A design review of a minibinder against a smoothelin-like protein

The starting design is a 69-residue, four-helix minibinder set against a smoothelin-like protein from Lophotrochozoa.

Target sequence: MNSDTVLFCCSFLASKRSGAASAKEIMLHWCQVMTKGYPHVEVKNFGSSWADGMAFCALIHHFYPDAFDFSTLKPENRRANFELAFKTAEELGNVAPLLEMEDLLRTKVPDWKCIFTQIQLYYRRFQLEQGANANKPPVGLHPSAPPPNPEGSSA

Starting binder sequence: NADMRLAKKFFKEAKVAEKNATPEQKKKLARDMMAEVKEKGAAKSITEHVPSMIDLFLGPGALEAVLNQ

Predicted starting complex, target first:
């Protein structure tokens, strides 16, 4: 069977085998860039860094900064943090959670493959689909360009 | 949202298969997932998401089996 899906799979495998930055490394870097500057959030992996739900909230808040007040969040409120992030992403971003709340809360450190899978949906929705705006730079490019004056506003 | 329901269905199936399925069962599941994506005409974002899920949970052998069809 020949399809666009087969061509995509071939491209994905070739990218993974070529020694270029892996999909995991690209996604981790994207998460770090999107959550930069959020207090109590330091994304180092797809496991323990997400265990209290604060990283999910920071990621979603980056794209919807008026949806909730991040400064009121506390790391110890794991269930509330996960619920807020998932609700916000679904209601405003049309990305329903793949993750079950009870599975996330059952263990101290969530399964990294499950976290990674959810994050890829956020990346595709928020970076690729919404980032079709011509003014938004691709995340895969080197982010070390000198910080310019903000585009589009002196405020 | 039919695309998100499909993604959630595949995610649950992949999680179960990771722990319980043989390599041949994983290959069959991967083929079935890709066939369903094509049959239902899922959005591009879901279509591109499923190969990554197959690789992560079912393994590179299962992904290669899809590619060799």
């Amino acid at each position: 069977m020949n399809s666009d899906t087969v061509l995509f799979c071939c491209s994905f495998l070739a990218s993974k085998r070529s020694g270029a930055a892996s999909a995991k490394e690209i996604m981790l870097h994207w998460c770090q860039v999107m959550t930069k500057g959020y207090p109590h959030v330091e994304v180092k992996n797809f496991g323990s860094s997400w265990a209290d739900g604060m990283a999910f909230c920071a990621l979603i808040h980056h794209f919807y900064p008026d949806a909730f007040d991040f400064s009121t969040l506390k790391p110890e409120n794991r269930r509330a943090n996960f619920e807020l992030a998932f609700k916000t992403a679904e209601e405003l971003g049309n990305v329903a959670p793949l993750l079950e709340m009870e599975d996330l809360l059952r263990t101290k450190v969530p399964d990294w493959k499950c976290i990674f899978t959810q994050i890829q949906l956020y990346y595709r929705r928020f970076q690729l689909e919404q980032g079709a705006n011509a003014n938004k730079p691709p995340v895969g490019l080197h982010p070390s360009a000198p910080p310019p004056n903000p585009e589009g506003s002196s405020a | 949202n039919a695309d998100m329901r499909l993604a959630k269905k595949f995610f649950k199936e992949a999680k179960v298969a990771e722990k319980n399925a043989t390599p041949e069962q994983k290959k069959k599941l991967a083929r079935d997932m890709m066939a369903e994506v094509k049959e239902k005409g899922a959005a591009k974002s879901i279509t591109e998401h499923v190969p990554s899920m197959i690789d992560l949970f079912l393994g590179p052998g299962a992904l290669e089996a899809v590619l060799n069809q």

Binder helices 1 and 3 make most of the contacts. On helix 1, M4 and F11 lie along the target's V95–L99 loop, while K12, K15 and E18 form salt bridges with target E100, D103 and K113. On helix 3, H49, L56 and F57 meet the target's W112–R125 helix, and E48 pairs with target R124. Helix 4 rests against target C9, F12 and L13. All structures and binding effects here are computed, not measured, and may be mistaken.

1. Swap in F11H+L56M and the binder is predicted to end up weaker than the starting design. On helix 1, H11 keeps the phenylalanine's contacts with target L98, C114 and T117 but loses L99. On helix 3, M56 meets target W112, K113 and F116, as leucine does. A smaller, more polar ring in a hydrophobic patch is the likelier cause, though neither substitution is tested alone.

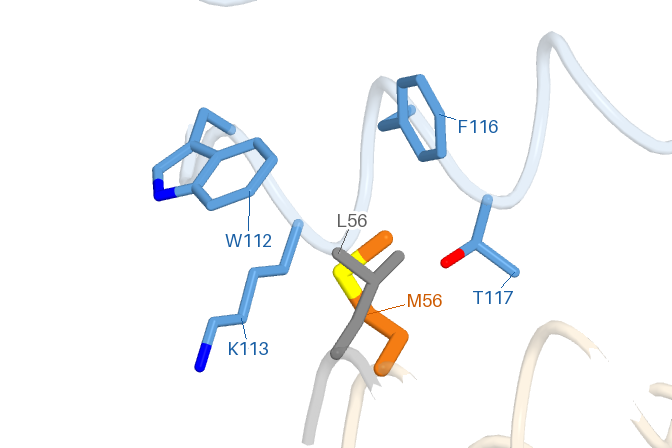
L56M beside target W112, K113, F116 and T117, with the old side chain gray, the new one orange and target residues blue. These views use one predicted model apiece and draw its polar contacts as dashes; some don't hold up in repeat predictions, and the text doesn't count them.

2. The M4L+S52Y mutant is predicted to bind worse than the starting design. On helix 1, L4 holds target A96 but loses V95. On helix 3, Y52 trades serine's hydrogen bond to target Q120 for packing against F8 and Q120, while staying on F12. Either leucine's shorter reach or tyrosine's bulk could be responsible.

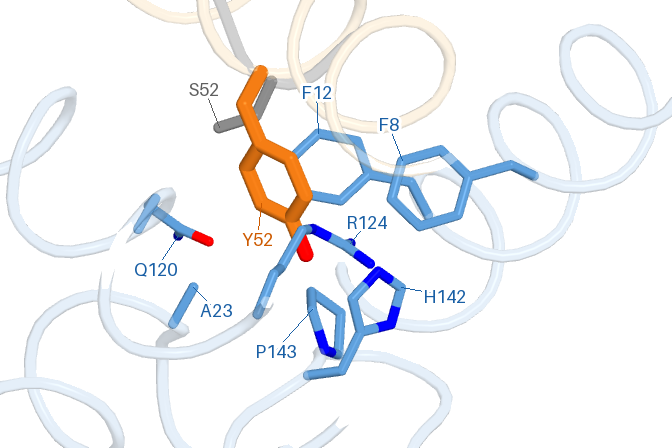
S52Y among target residues including F8, F12, Q120 and R124.

3. Set against the starting design, F11L+E48D has far inferior computed binding. L11 only grazes target L98, L99 and C114, and loses T117. On helix 3, D48 keeps the salt bridge to target R124 but no longer reaches F8. Binder M4 also moves from target V95 to L98, and binder L56 leaves target K113. Both new side chains are smaller, which probably leaves the interface underfilled.

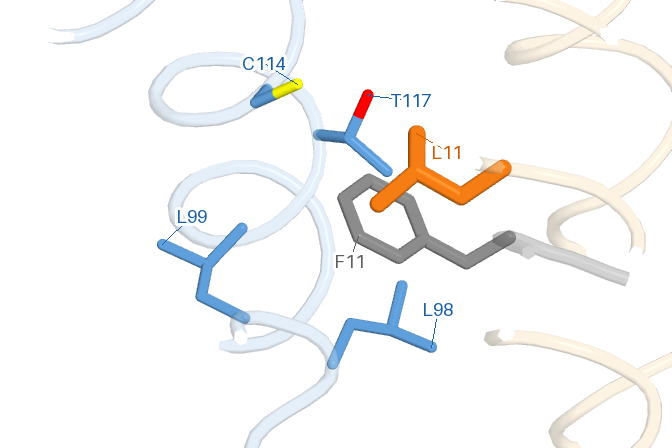
F11L with target L98, L99, C114 and T117.

4. With T47N+F57D, the binder ends up far weaker in the prediction than the starting design. Both positions are on helix 3, where T47 has no lasting target contact and F57 lies against target K113 and C114. The mutant cannot be placed reliably, so its contacts are unknown. Replacing an interface ring with a carboxylate, which is costly to bury, is a plausible cause.

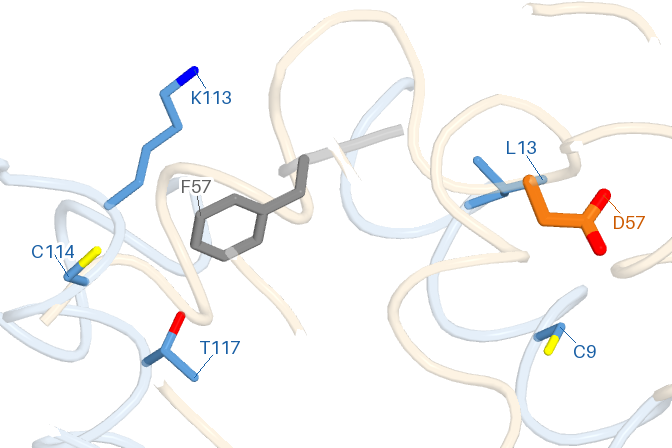
F57D laid onto the earlier design's pose, with target C9, L13, K113, C114 and T117.

5. The F57W mutant is predicted to bind better than the starting design. Tryptophan keeps the packing against target K113 and C114 and adds a hydrogen bond to T117. This site appears to suit a broad ring that also carries a donor. Elsewhere, binder K8 gains contact with target L98, binder S45 meets target R124, and binder S52 moves its hydrogen bond from target Q120 to R124. Binder E18 also no longer sits close to the like charge of target D111. F57W is carried forward.

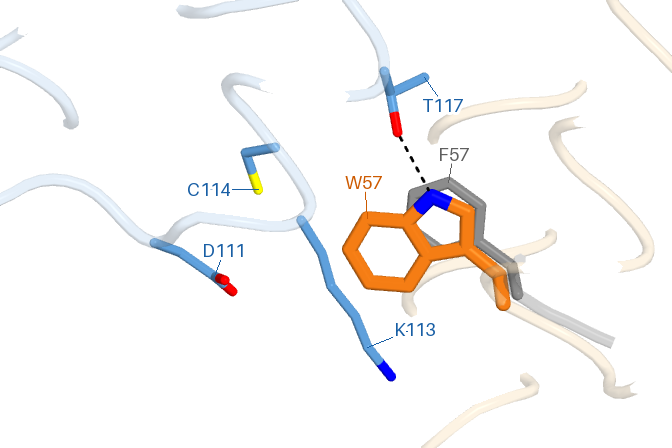
F57W with target D111, K113, C114 and T117.

6. Compared with the best design so far, L63M+L67Q has much the same predicted binding. Both helix 4 leucines touch target L13, and neither replacement holds a steady contact. The salt bridge from binder D55 to target K16 also goes, along with binder P51's contact with target C9 and binder S45's hydrogen bond to target R125. These contacts seem to contribute little, and the substitutions are not kept.

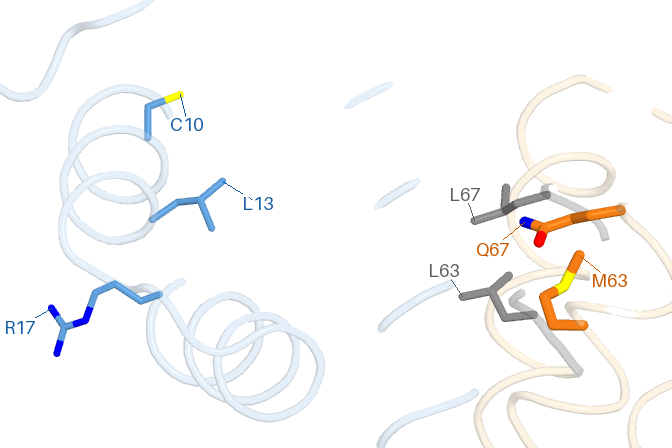
L63M and L67Q with target C10, L13 and R17.

7. Swap in D55L and the binder is expected to bind about like the best design so far. This helix 3 position gives up its salt bridge to target K16 and packs against target F12 instead. The hydrophobic contact may offset the lost charge pair, or both may matter little. D55 stays.

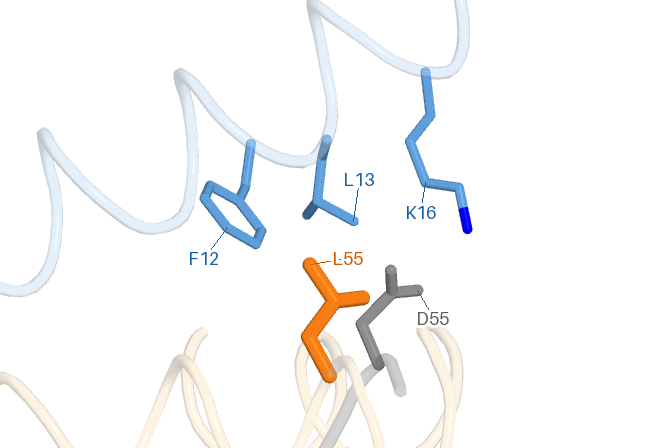
D55L with target F12, L13 and K16.

8. The M4Q+I46K mutant is predicted to bind far worse than the best design so far. M4 lies against target V95, A96 and L121, whereas Q4 packs only against V95 and hydrogen-bonds to the backbone of N94 and A96. On helix 3, I46 just brushes target L121 and R125, and K46 has no lasting contact. The binder shifts, and its S45 loses target R124 and R125. Making two hydrophobic side chains polar may unseat this end of the interface.

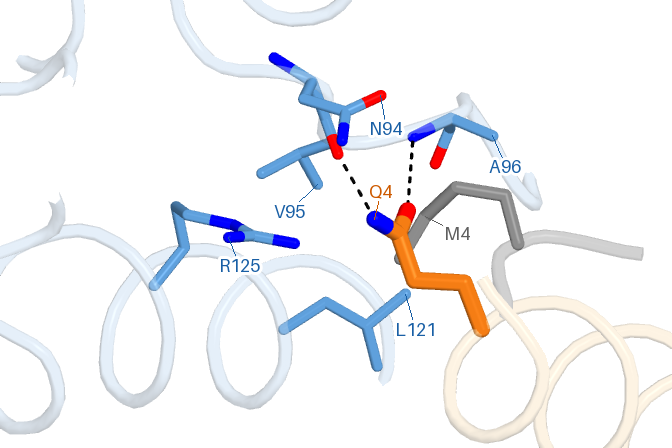
M4Q with target N94, V95, A96, L121 and R125.

9. Set against the best design so far, S45N+H49F shows superior computed binding. On helix 3, F49 keeps histidine's contacts with target Q120 and L121 and adds T117. N45 only skims target R124, R125 and E129, giving up serine's packing and its hydrogen bonds to the latter two. Binder E64 gains a salt bridge with target R17. Since position 45 loses contacts, the more hydrophobic ring at 49 is a plausible source of the gain, but no mutant isolates it. Both substitutions are carried forward with F57W.

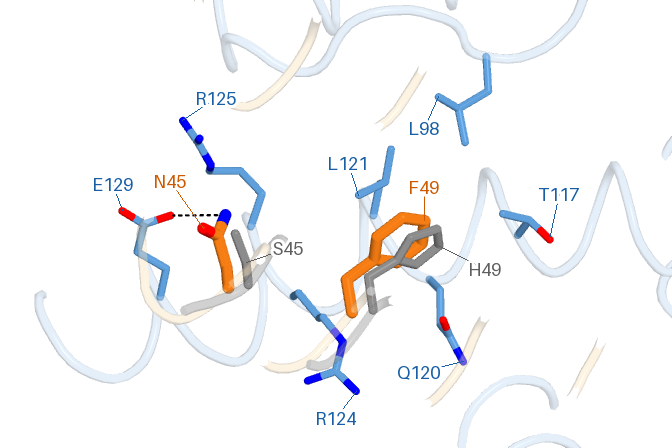
S45N and H49F with target L98, T117, Q120, L121, R124, R125 and E129.

10. With M4Q+K15R, the modelled binder ends up weaker than the best design so far. Q4 touches target A96 and hydrogen-bonds to its backbone but loses V95. On helix 1, R15 preserves lysine's salt bridge to target D103 and its contact with C114, yet comes near the positive charge of target R106. Lost hydrophobic packing and added repulsion could both contribute.

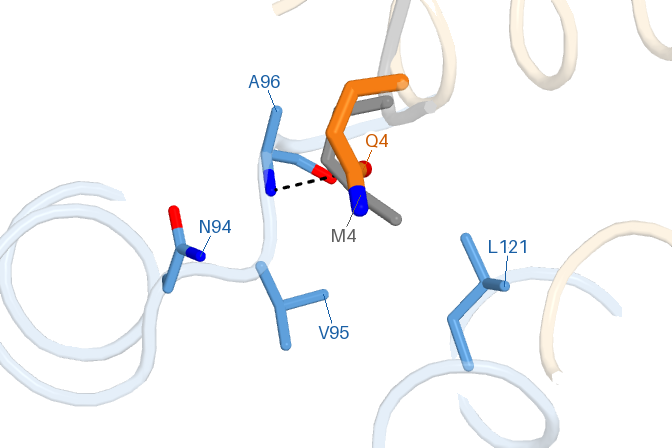
M4Q with target N94, V95, A96 and L121.

11. The M4L+E18R mutant is expected to bind far worse than the best design so far. L4 again loses target V95. On helix 1, E18 pairs with target K113 while sitting near the like charge of D111, and R18 reverses this, pairing with D111 beside K113. The contacts suggest an even exchange and do not fully explain so large a drop. The pairing with K113 may be the more useful one.

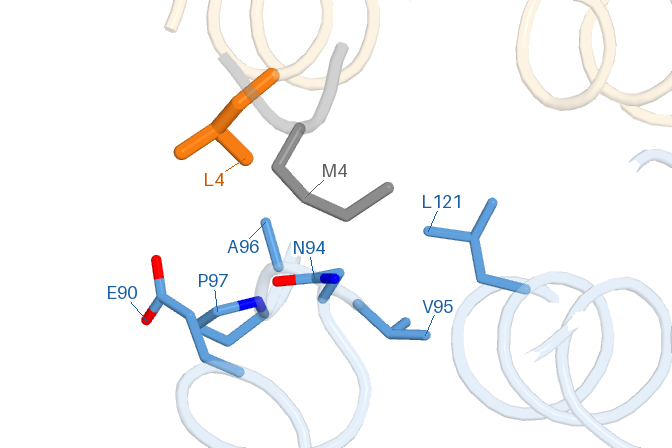
M4L with target E90, N94, V95, A96, P97 and L121.

12. Beside the best design so far, S52A is about equal in predicted binding. Serine touches target F12 and makes no hydrogen bond to the target in this design, while alanine touches target F8. Binder D55 loses its packing against target K16. The hydroxyl appears dispensable, but with nothing gained S52 stays.

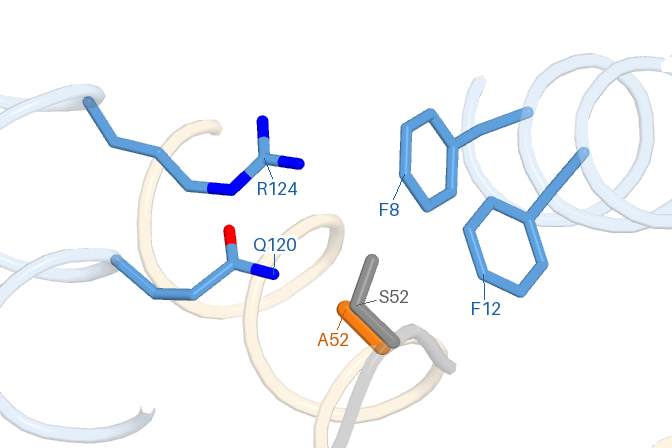
S52A with target F8, F12, Q120 and R124.

13. Swap in G61D and computed binding stays level with the best design so far. Neither glycine nor aspartate at this helix 4 position makes a steady target contact, so the added charge is probably too distant to matter. The substitution is not kept.

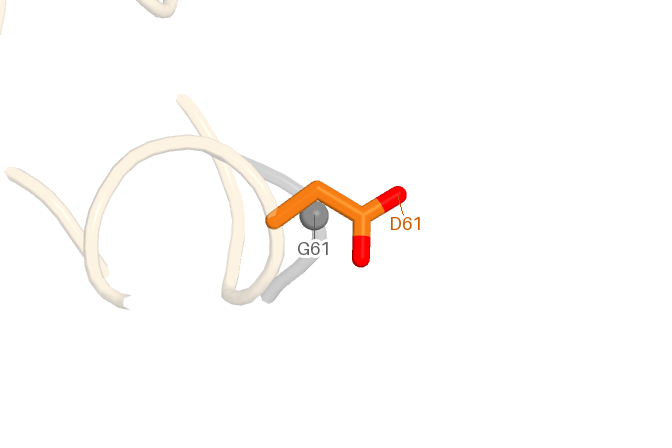
G61D, with no target residue near enough to be drawn.

14. The F11V+E48Q mutant is predicted to bind far worse than the best design so far. V11 scarcely reaches target L98 and T117 and loses L99 and C114 altogether. Q48 still lies against target F8 but, being neutral, loses the salt bridge to R124. The result fits a need for a large hydrophobic ring at binder position 11, although the lost charge may share the blame.

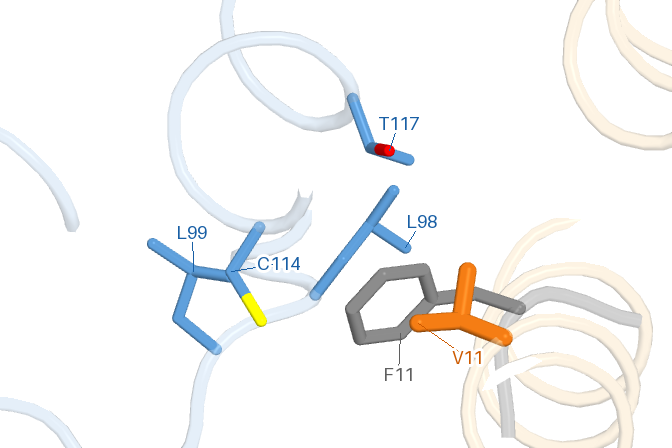
F11V with target L98, L99, C114 and T117.

15. Set against the best design so far, M4R+F49L has inferior modelled binding. R4 forms a salt bridge with target E90 and keeps A96 but loses V95. L49 holds target Q120 and L121 but not T117. The new charge pair apparently fails to make up for thinner packing at one or both sites.

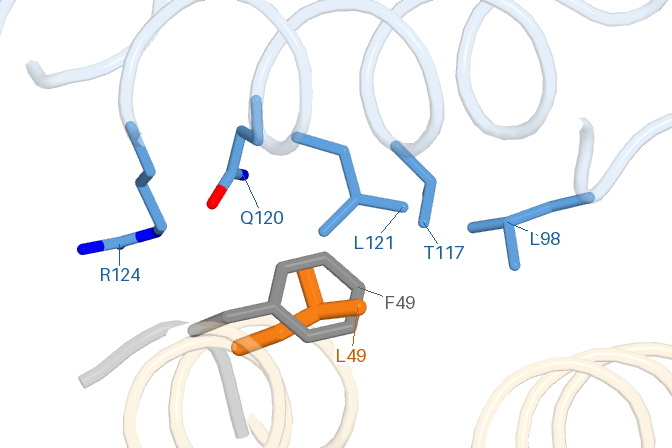
F49L with target L98, T117, Q120, L121 and R124.

16. With M4L+W57Y, the binder is predicted to end up far weaker than the best design so far. L4 once more loses target V95. Y57 keeps the contact with target K113 and the hydrogen bond to T117, and adds hydrogen bonds to the backbone of K113 and C114, but it no longer packs against C114. Tryptophan's larger surface may count for more than extra hydrogen bonds, though M4L clouds the comparison.

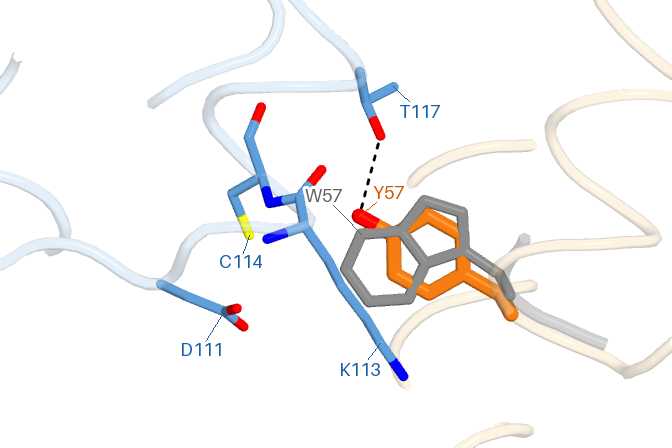
W57Y with target D111, K113, C114 and T117.

The best design overall is mutant 9, which carries S45N+H49F+F57W. It is predicted to bind far better than the starting design, and its interface is modelled with confidence.

Final binder sequence: NADMRLAKKFFKEAKVAEKNATPEQKKKLARDMMAEVKEKGAAKNITEFVPSMIDLWLGPGALEAVLNQ

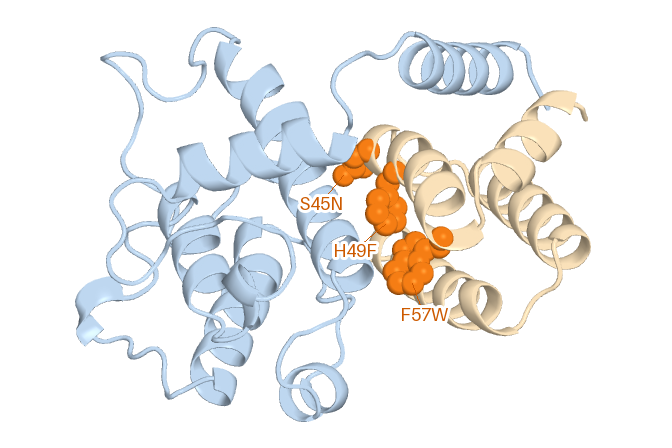
The final complex, with the target pale blue, the binder pale orange and the side chains changed by S45N+H49F+F57W as orange spheres.

The predictions favor a binder with an aromatic core around target T117. Binder F11 covers target L98, L99 and C114, binder F49 covers target Q120 and L121, and binder W57 lies on target K113 and C114 while hydrogen-bonding to T117. Only W57 is supported by a single substitution. Binder position 4 appears to need a long, flexible hydrophobic side chain that packs against both target V95 and A96. Every mutant replacing that methionine fares worse, though each has a second change.

Around this core, the predictions favor keeping binder K15, E18 and E48 paired with target D103, K113 and R124, again on evidence from double mutants. Binder positions 55, 61, 63 and 67 tolerate the substitutions tried, and 52 accepts alanine. The changes to avoid are shrinking the core rings, putting charged or polar residues in place of the core's hydrophobic ones, and trading its packing for extra hydrogen bonds or salt bridges.